User: The target is a GreA/GreB family elongation factor from Flavobacteriia.

Target sequence: MKYPRIILDKKEYELIKALIHPISESTSLMNSCISRLREELKTAELFTNGADFPQDVIRLNSIVDVNTPFGIMKIQLVLPENSNSEQKRISILTPMGSALIGYAEKDKIMWEFPNGTHEVEILKVSHSQF

Starting minibinder: MRKLPLPSRESLEEIGRRLARVNPEAYRRFMAEFGEAAAYFSLMFPIYDPLVALAFLRELKRQREARQ

Predicted complex (target, then binder):
């Protein structure tokens, strides 16, 4: 892991914290993902100035190339209200989205399958106007 | 260290039933072409329309093959 803790813009941290604050639960998979994100938020490194934000860190609206067992996916991480799977806009309140936010290029995430654990590698982070 | 945890069997069955309900013909093709790993993929975003999931996985497969 390139940085010792996740890195978030301060305003985005407040939005994410508010979004996951209402408990609620739903699936055990999503409960697990939210639980982990809540723990990471406690020690997140926060940036107040967007110009100082590290360019290799995934934030809201980042376009991310990830190397997965299924191939290299190019997705955009968005708020739930902006999600659209046909356009590859993935909500941060999903298993995949919550696993990417605040991580950096070259970081690796484990993806557990019934027959073993595979890696997801963050290949590239871009910050598009859209 | 982050991980995408192993979903429960119930979650995988539920996403499969929902995919089958949305478009039974596309779901059958989806499962025949990609097998049970496809339900796993669909759960992570999630994708409830099997035509969308099928198109996505076909695109990824094509890209992998083109890199050989």
């Amino acid at each position: 892991m390139k940085y010792p803790r996740i890195i978030l813009d301060k305003k985005e941290y407040e939005l994410i914290k508010a979004l996951i604050h209402p408990i609620s639960e739903s699936t055990s998979l999503m409960n697990s993902c939210i639980s982990r994100l809540r723990e990471e938020l406690k020690t997140a490194e926060l940036f107040t100035n967007g110009a100082d934000f590290p360019q290799d860190v995934i934030r809201l609206n980042s376009i991310v190339d990830v190397n997965t067992p299924f191939g290299i996916m190019k997705i955009q991480l968005v708020l739930p209200e902006n999600s659209n799977s046909e356009q590859k806009r993935i909500s941060i309140l999903t298993p995949m989205g919550s696993a990417l936010i605040g991580y950096a290029e070259k970081d690796k995430i484990m993806w557990e399958f019934p027959n073993g654990t595979h890696e997801v590698e963050i290949l590239k982070v871009s910050h598009s106007q859209f | 260290m982050r991980k995408l945890p192993l979903p429960s069997r119930e979650s995988l069955e539920e996403i499969g039933r929902r995919l089958a309900r949305v478009n039974p013909e596309a779901y059958r093709r989806f499962m025949a072409e990609f097998g049970e790993a496809a339900a796993y993929f669909s759960l992570m975003f999630p994708i409830y329309d099997p035509l969308v999931a099928l198109a996505f996985l076909r695109e990824l497969k094509r890209q992998r093959e083109a890199r050989q």

All structures here are computed models, and the binding outcomes are predictions drawn from them, not measurements.

The first trial changes binder Ile47 to Val and Arg64 to Gly. Ile47 grazes target Ser85, while Arg64 lies against target Phe70 and Gly71 and hydrogen-bonds to Phe70's backbone. Which binds more strongly, variant or start?

Expert: The start is predicted to bind far more strongly and remains the running best. The variant has no reliable placement. Glycine may cost side-chain contacts and helix stability, but neither edit is isolated.

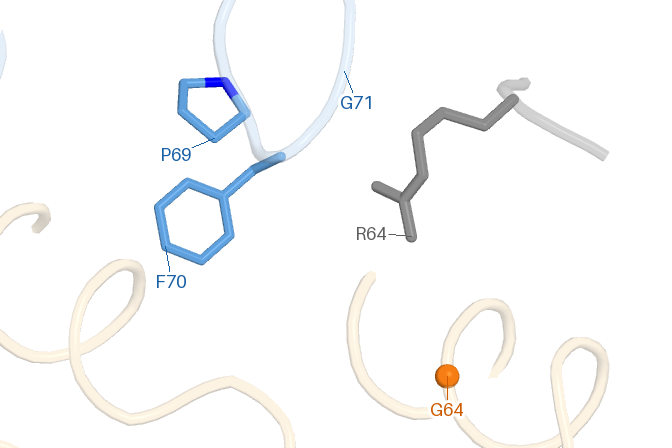
Arg64 to Gly overlaid on the earlier pose, with the old residue gray, the new orange, and target Pro69, Phe70 and Gly71 blue. Dashes in these pictures mark polar contacts in a single prediction; the text counts only contacts that most of the models share.

User: Binder Arg2 forms a salt bridge with target Glu40 and hydrogen-bonds to the target's backbone. Does Arg2 to Tyr, with Arg64 to Trp, weaken or strengthen binding?

Expert: It greatly weakens predicted binding, leaving no convincing complex. These aromatics probably cannot reproduce the arginines' polar interactions.

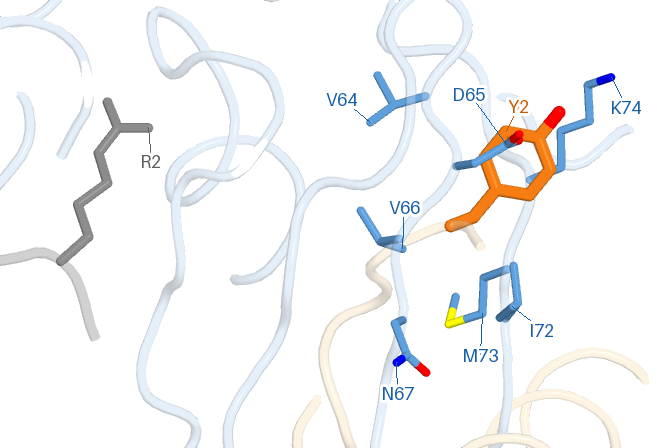
Arg2 to Tyr overlaid on the earlier pose, with target Val64, Asp65 and Met73.

User: Binder Ser11, in the first helix, only brushes target Thr27 and Ser28. Tighter or looser after Ser11 to Glu?

Expert: Much tighter in the prediction, making this the running best. Glu11 rests against target Thr27, Ser28 and Leu29, hydrogen-bonding to Thr27 and the backbone of the other two. Its longer, charged side chain likely caps the start of that target helix.

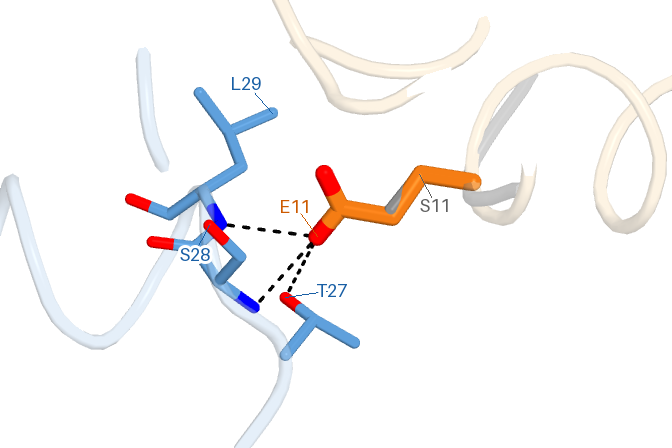
Ser11 to Glu beside target Thr27, Ser28 and Leu29.

User: Binder Met1 touches target Lys108 and Met110, and binder Phe56 touches target Met73 and Lys88. True or false: Met1 to Gln with Phe56 to His weakens binding.

Expert: True, it is predicted to become far weaker. With no dependable pose, contacts cannot show which edit matters.

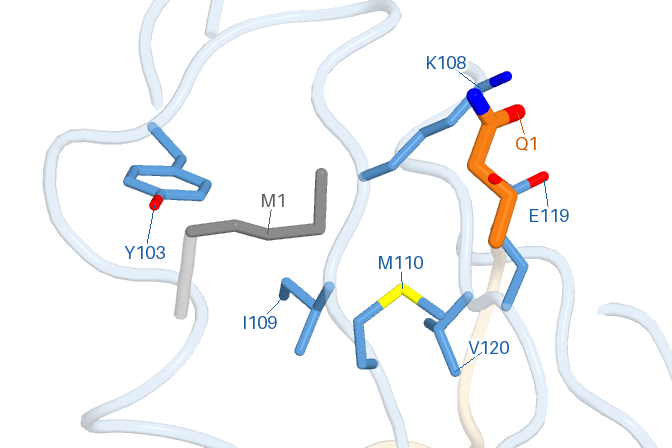
Met1 to Gln overlaid on the earlier pose, near target Lys108 and Met110.

User: With only Phe56 to His, in the fourth helix facing target Met73 and Lys88, does the binder hold on as well?

Expert: No, it is expected to hold far less well, and its placement is uncertain. The smaller, more polar ring may fit poorly in the binder's present context.

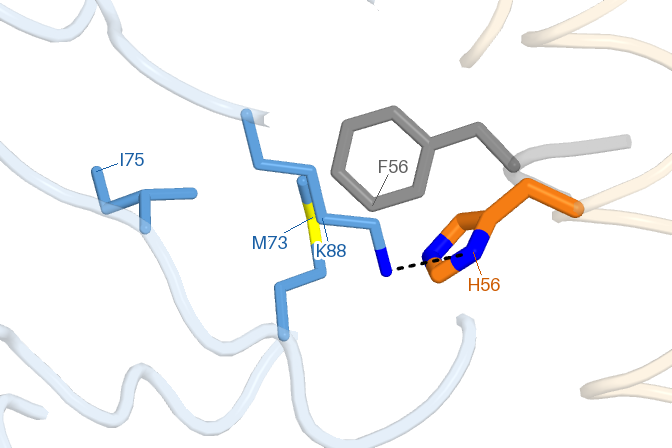
Phe56 to His near target Met73, Ile75 and Lys88.

User: After Met1 to Gln alone, at the binder's tip beside target Lys108 and Met110, how well does it bind?

Expert: Probably far less well, and no clear binding mode is predicted. This version of the binder may rely on methionine's greasy side chain to hold its tip down.

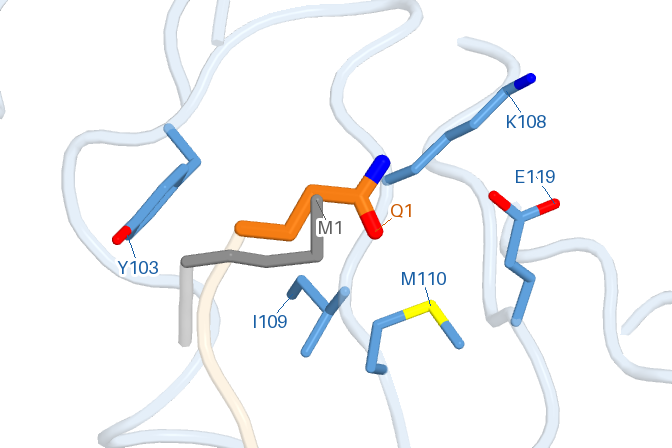
Met1 to Gln near target Tyr103, Lys108 and Met110.

User: Binder Leu4 nestles among target Pro95, Met96, Ala99 and Trp111; binder Phe45 meets target Met73, Ile90 and Met96. How does Leu4 to Ile with Phe45 to Lys rank against the running best?

Expert: The running best is predicted to bind much more strongly. The variant finds no settled position. Burying lysine's charge is plausibly costly, though isoleucine's different branching could also hurt.

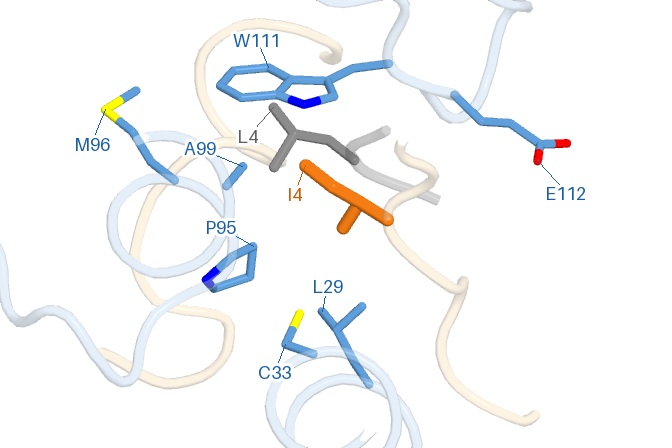
Leu4 to Ile among target Pro95, Met96 and Trp111.

User: At those same binder sites, by target Met110 and Trp111, does Met1 to Gln with Leu4 to Met weaken or strengthen binding?

Expert: It sharply weakens modelled binding. Gln1 keeps target Met110 but loses Lys108. Met4 reaches target Ile109 but gives up Pro95, Met96 and a backbone hydrogen bond with Glu112, suggesting a less well seated opening loop. Either edit could contribute.

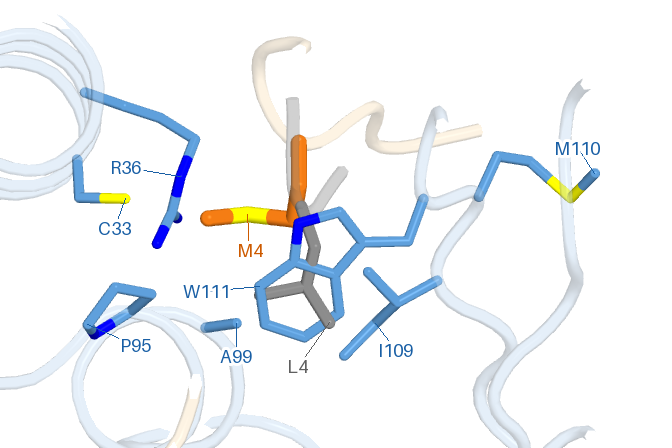
Leu4 to Met near target Ala99, Ile109 and Trp111.

User: Binder Ala37 touches target Phe70, and binder Phe56 still meets target Met73 and Lys88. Tighter or looser after Ala37 to Arg and Phe56 to Arg?

Expert: Far looser, by prediction, with no trustworthy pose. Arg37 might crowd target Phe70, and Arg56 might repel target Lys88.

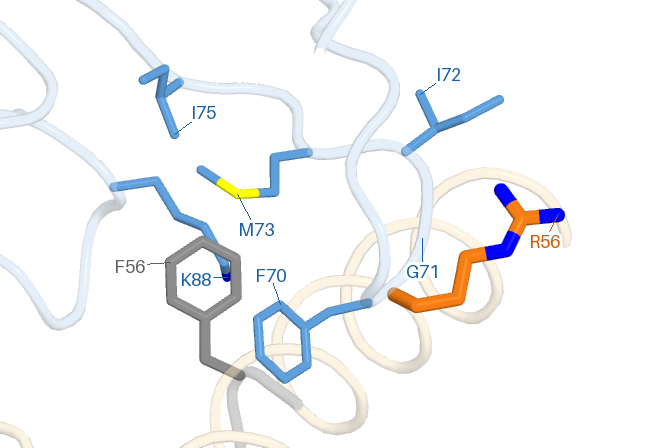
Phe56 to Arg overlaid on the earlier pose, with target Phe70, Met73 and Lys88.

User: Binder Met1 leans on target Lys108 and Met110, while binder Arg67 skims target Ile72. True or false: Met1 to Gly with Arg67 to Glu weakens binding.

Expert: True, predicted binding falls steeply, and the complex is poorly defined. Losing the tip's packing may matter, but the charge reversal is not tested separately.

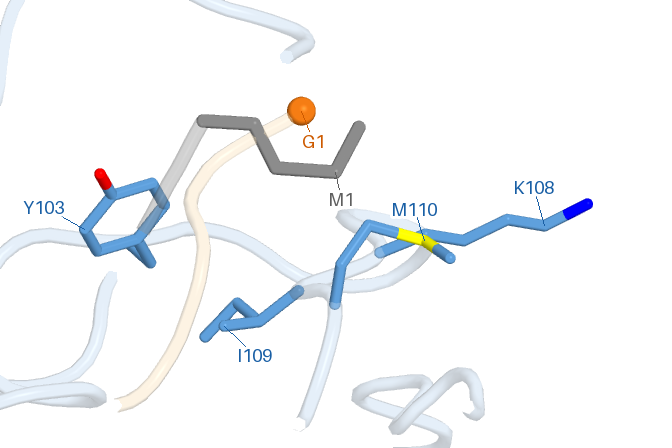
Met1 to Gly near target Lys108 and Met110.

User: Binder Pro46, in a loop, rests on target Thr94. With Pro46 to Gly plus Phe56 to His, beside target Met73 and Lys88, does the binder hold on as well?

Expert: Yes, and better, according to the prediction, so both edits join the running best. Gly46 hardly reaches target Thr94, but His56 keeps target Met73 and Lys88, adds Glu86 and hydrogen-bonds to Ser85's backbone. Binder Phe45 gains target Trp111 and binder Ile47 gains target Ser85, though some packing elsewhere goes. Since His56 alone fares badly, glycine may let the loop adjust to accommodate it.

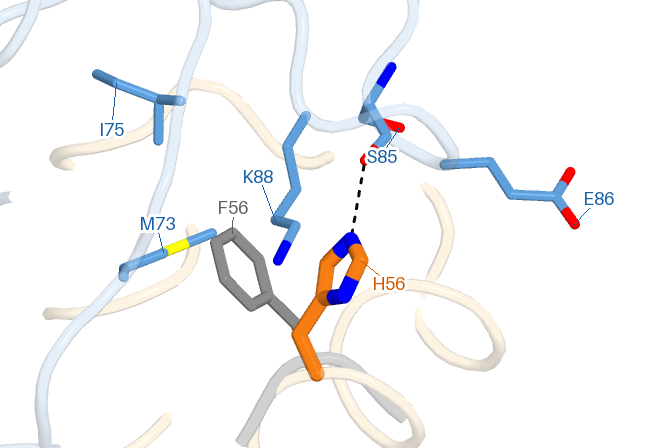
Phe56 to His with target Met73, Ser85, Glu86 and Lys88.

User: Binder Phe45 now sits among target Met73, Ile90, Met96 and Trp111, and binder Arg64 holds target Phe70 and Gly71. After Phe45 to Tyr and Arg64 to Leu, how well does it bind?

Expert: About as well as before, the prediction suggests, so the running best stays. Tyr45 keeps the same neighbors, while Leu64 retains only target Gly71. An aromatic ring apparently suffices at 45, and Arg64's hydrogen bond seems dispensable here.

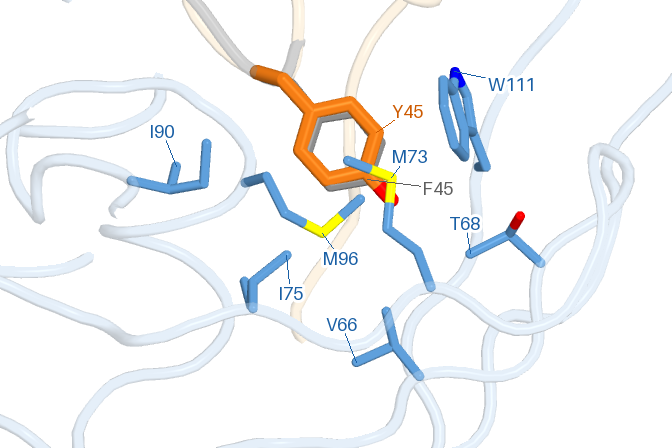
Phe45 to Tyr among target Met73, Ile90, Met96 and Trp111.

User: Binder Leu4 currently contacts target Pro95, Met96 and Trp111. Rank Leu4 to Met alone against the running best: which binds more strongly?

Expert: The running best has the stronger computed binding. Met4 keeps target Trp111 but trades Pro95 and Met96 for Cys33 and Ala99, and binder Leu6 loses its backbone hydrogen bond to target Glu112. Leucine's shape probably seats this loop better.

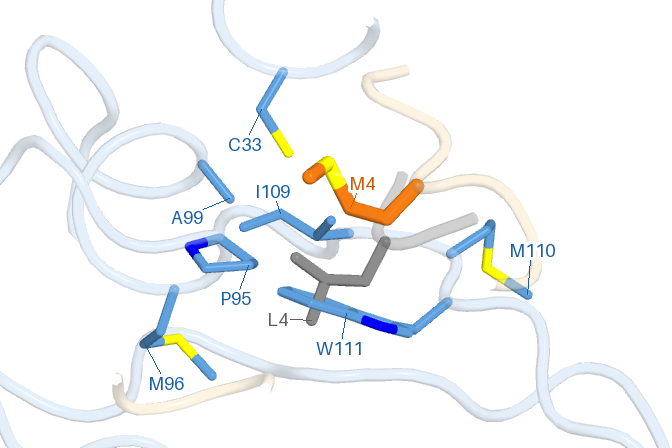
Leu4 to Met near target Cys33, Ala99 and Trp111.

User: Binder Leu60 covers target Phe70, Gly71 and Met73. Does Leu60 to Arg, with Leu4 to Asp beside target Trp111, weaken or strengthen binding?

Expert: It severely weakens predicted binding, and no credible arrangement emerges. Both edits bring charge to hydrophobic surfaces, a likely penalty at either site.

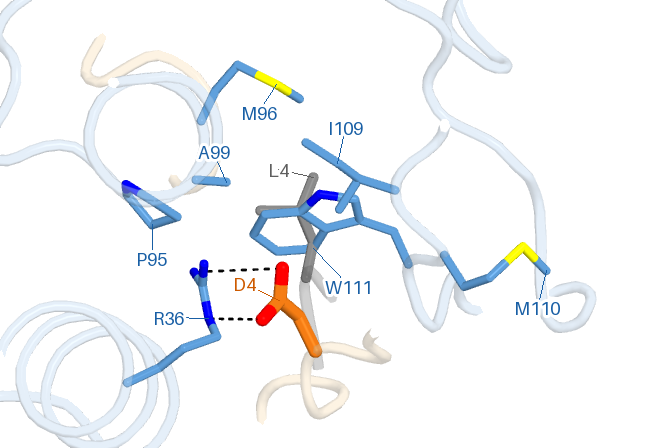
Leu4 to Asp near target Pro95, Met96 and Trp111.

User: Binder Met1 now touches just target Met110, and binder Ala39, in the third helix, makes no lasting target contact. Tighter or looser after Met1 to Gln and Ala39 to Leu?

Expert: Tighter, as modelled, and both edits carry forward. Gln1 still touches target Met110, Leu39 has no consistent target partner, and binder Arg2 gains target Ile109. These contacts do little to explain the gain. Leu39 might stabilize its helix, or the edits retained earlier might make Gln1 tolerable.

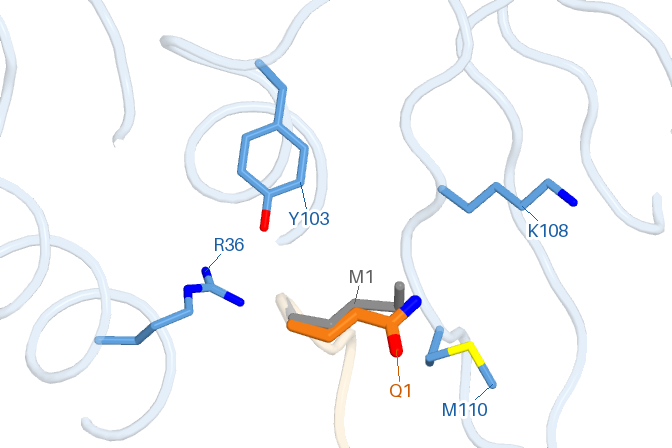
Met1 to Gln near target Tyr103, Lys108 and Met110.

User: Binder Lys3 forms a salt bridge with target Glu112, and binder Met44 lies against target Leu29, Pro95 and Trp111. True or false: Lys3 to Tyr with Met44 to Leu weakens binding.

Expert: True, it is predicted to be weaker, so neither edit is kept. Tyr3 hydrogen-bonds to target Glu112 without the charge pairing. Leu44 keeps target Trp111 and gains Phe113 but loses Leu29 and Pro95, while binder Gln63 lets go of target Ile72. Any of these losses could contribute.

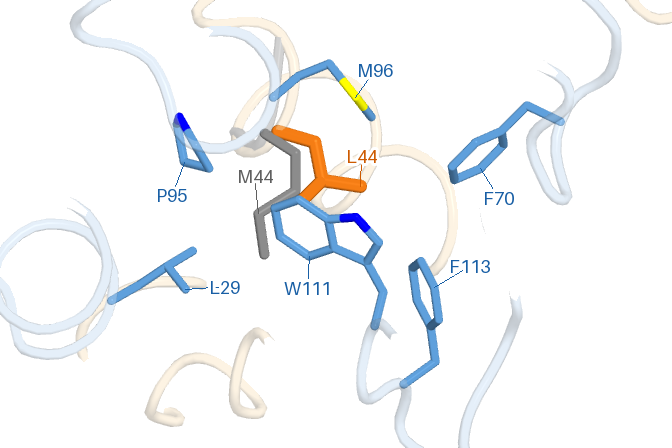
Met44 to Leu among target Leu29, Pro95, Trp111 and Phe113.

User: Which design is best overall?

Expert: The one carrying Met1 to Gln, Ser11 to Glu, Ala39 to Leu, Pro46 to Gly and Phe56 to His. It is predicted to bind far better than the start, with a confidently modelled interface.

Its sequence: QRKLPLPSREELEEIGRRLARVNPEAYRRFMAEFGEAALYFSLMFGIYDPLVALAHLRELKRQREARQ

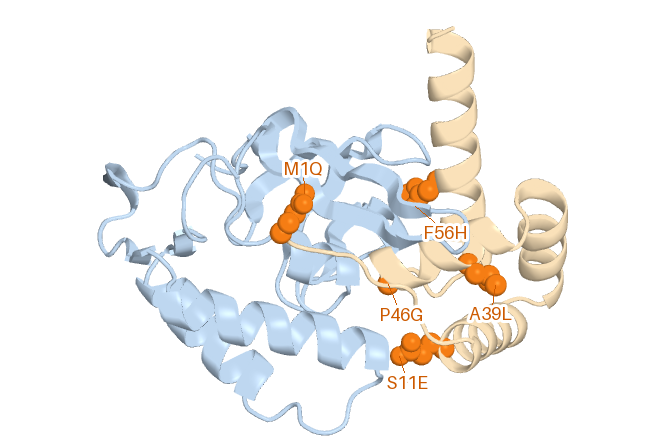
The final complex, with the target pale blue, the binder pale orange and side chains that differ from the start as orange spheres.

User: What does this target want from a binder?

Expert: The predictions favor an opening loop that pairs its backbone with target Met110 and Glu112, with binder Arg2 and Lys3 offering positive charges to target Glu40 and Glu112. Glutamate at binder position 11, bonding to target Thr27 through Leu29, is the clearest single gain.

The hydrophobic center around target Pro95, Met96 and Trp111 suits leucine at binder position 4, an aromatic ring at 45 and possibly methionine at 44, while binder Leu60 covers target Phe70 and Met73. Binder His56 is favored only alongside Gly46, and Gln1 only with Leu39 in that later background.

The predictions argue against methionine at binder position 4 and, on the evidence of paired edits, against replacing Arg2 or putting charges at 4, 37, 45, 56 or 60.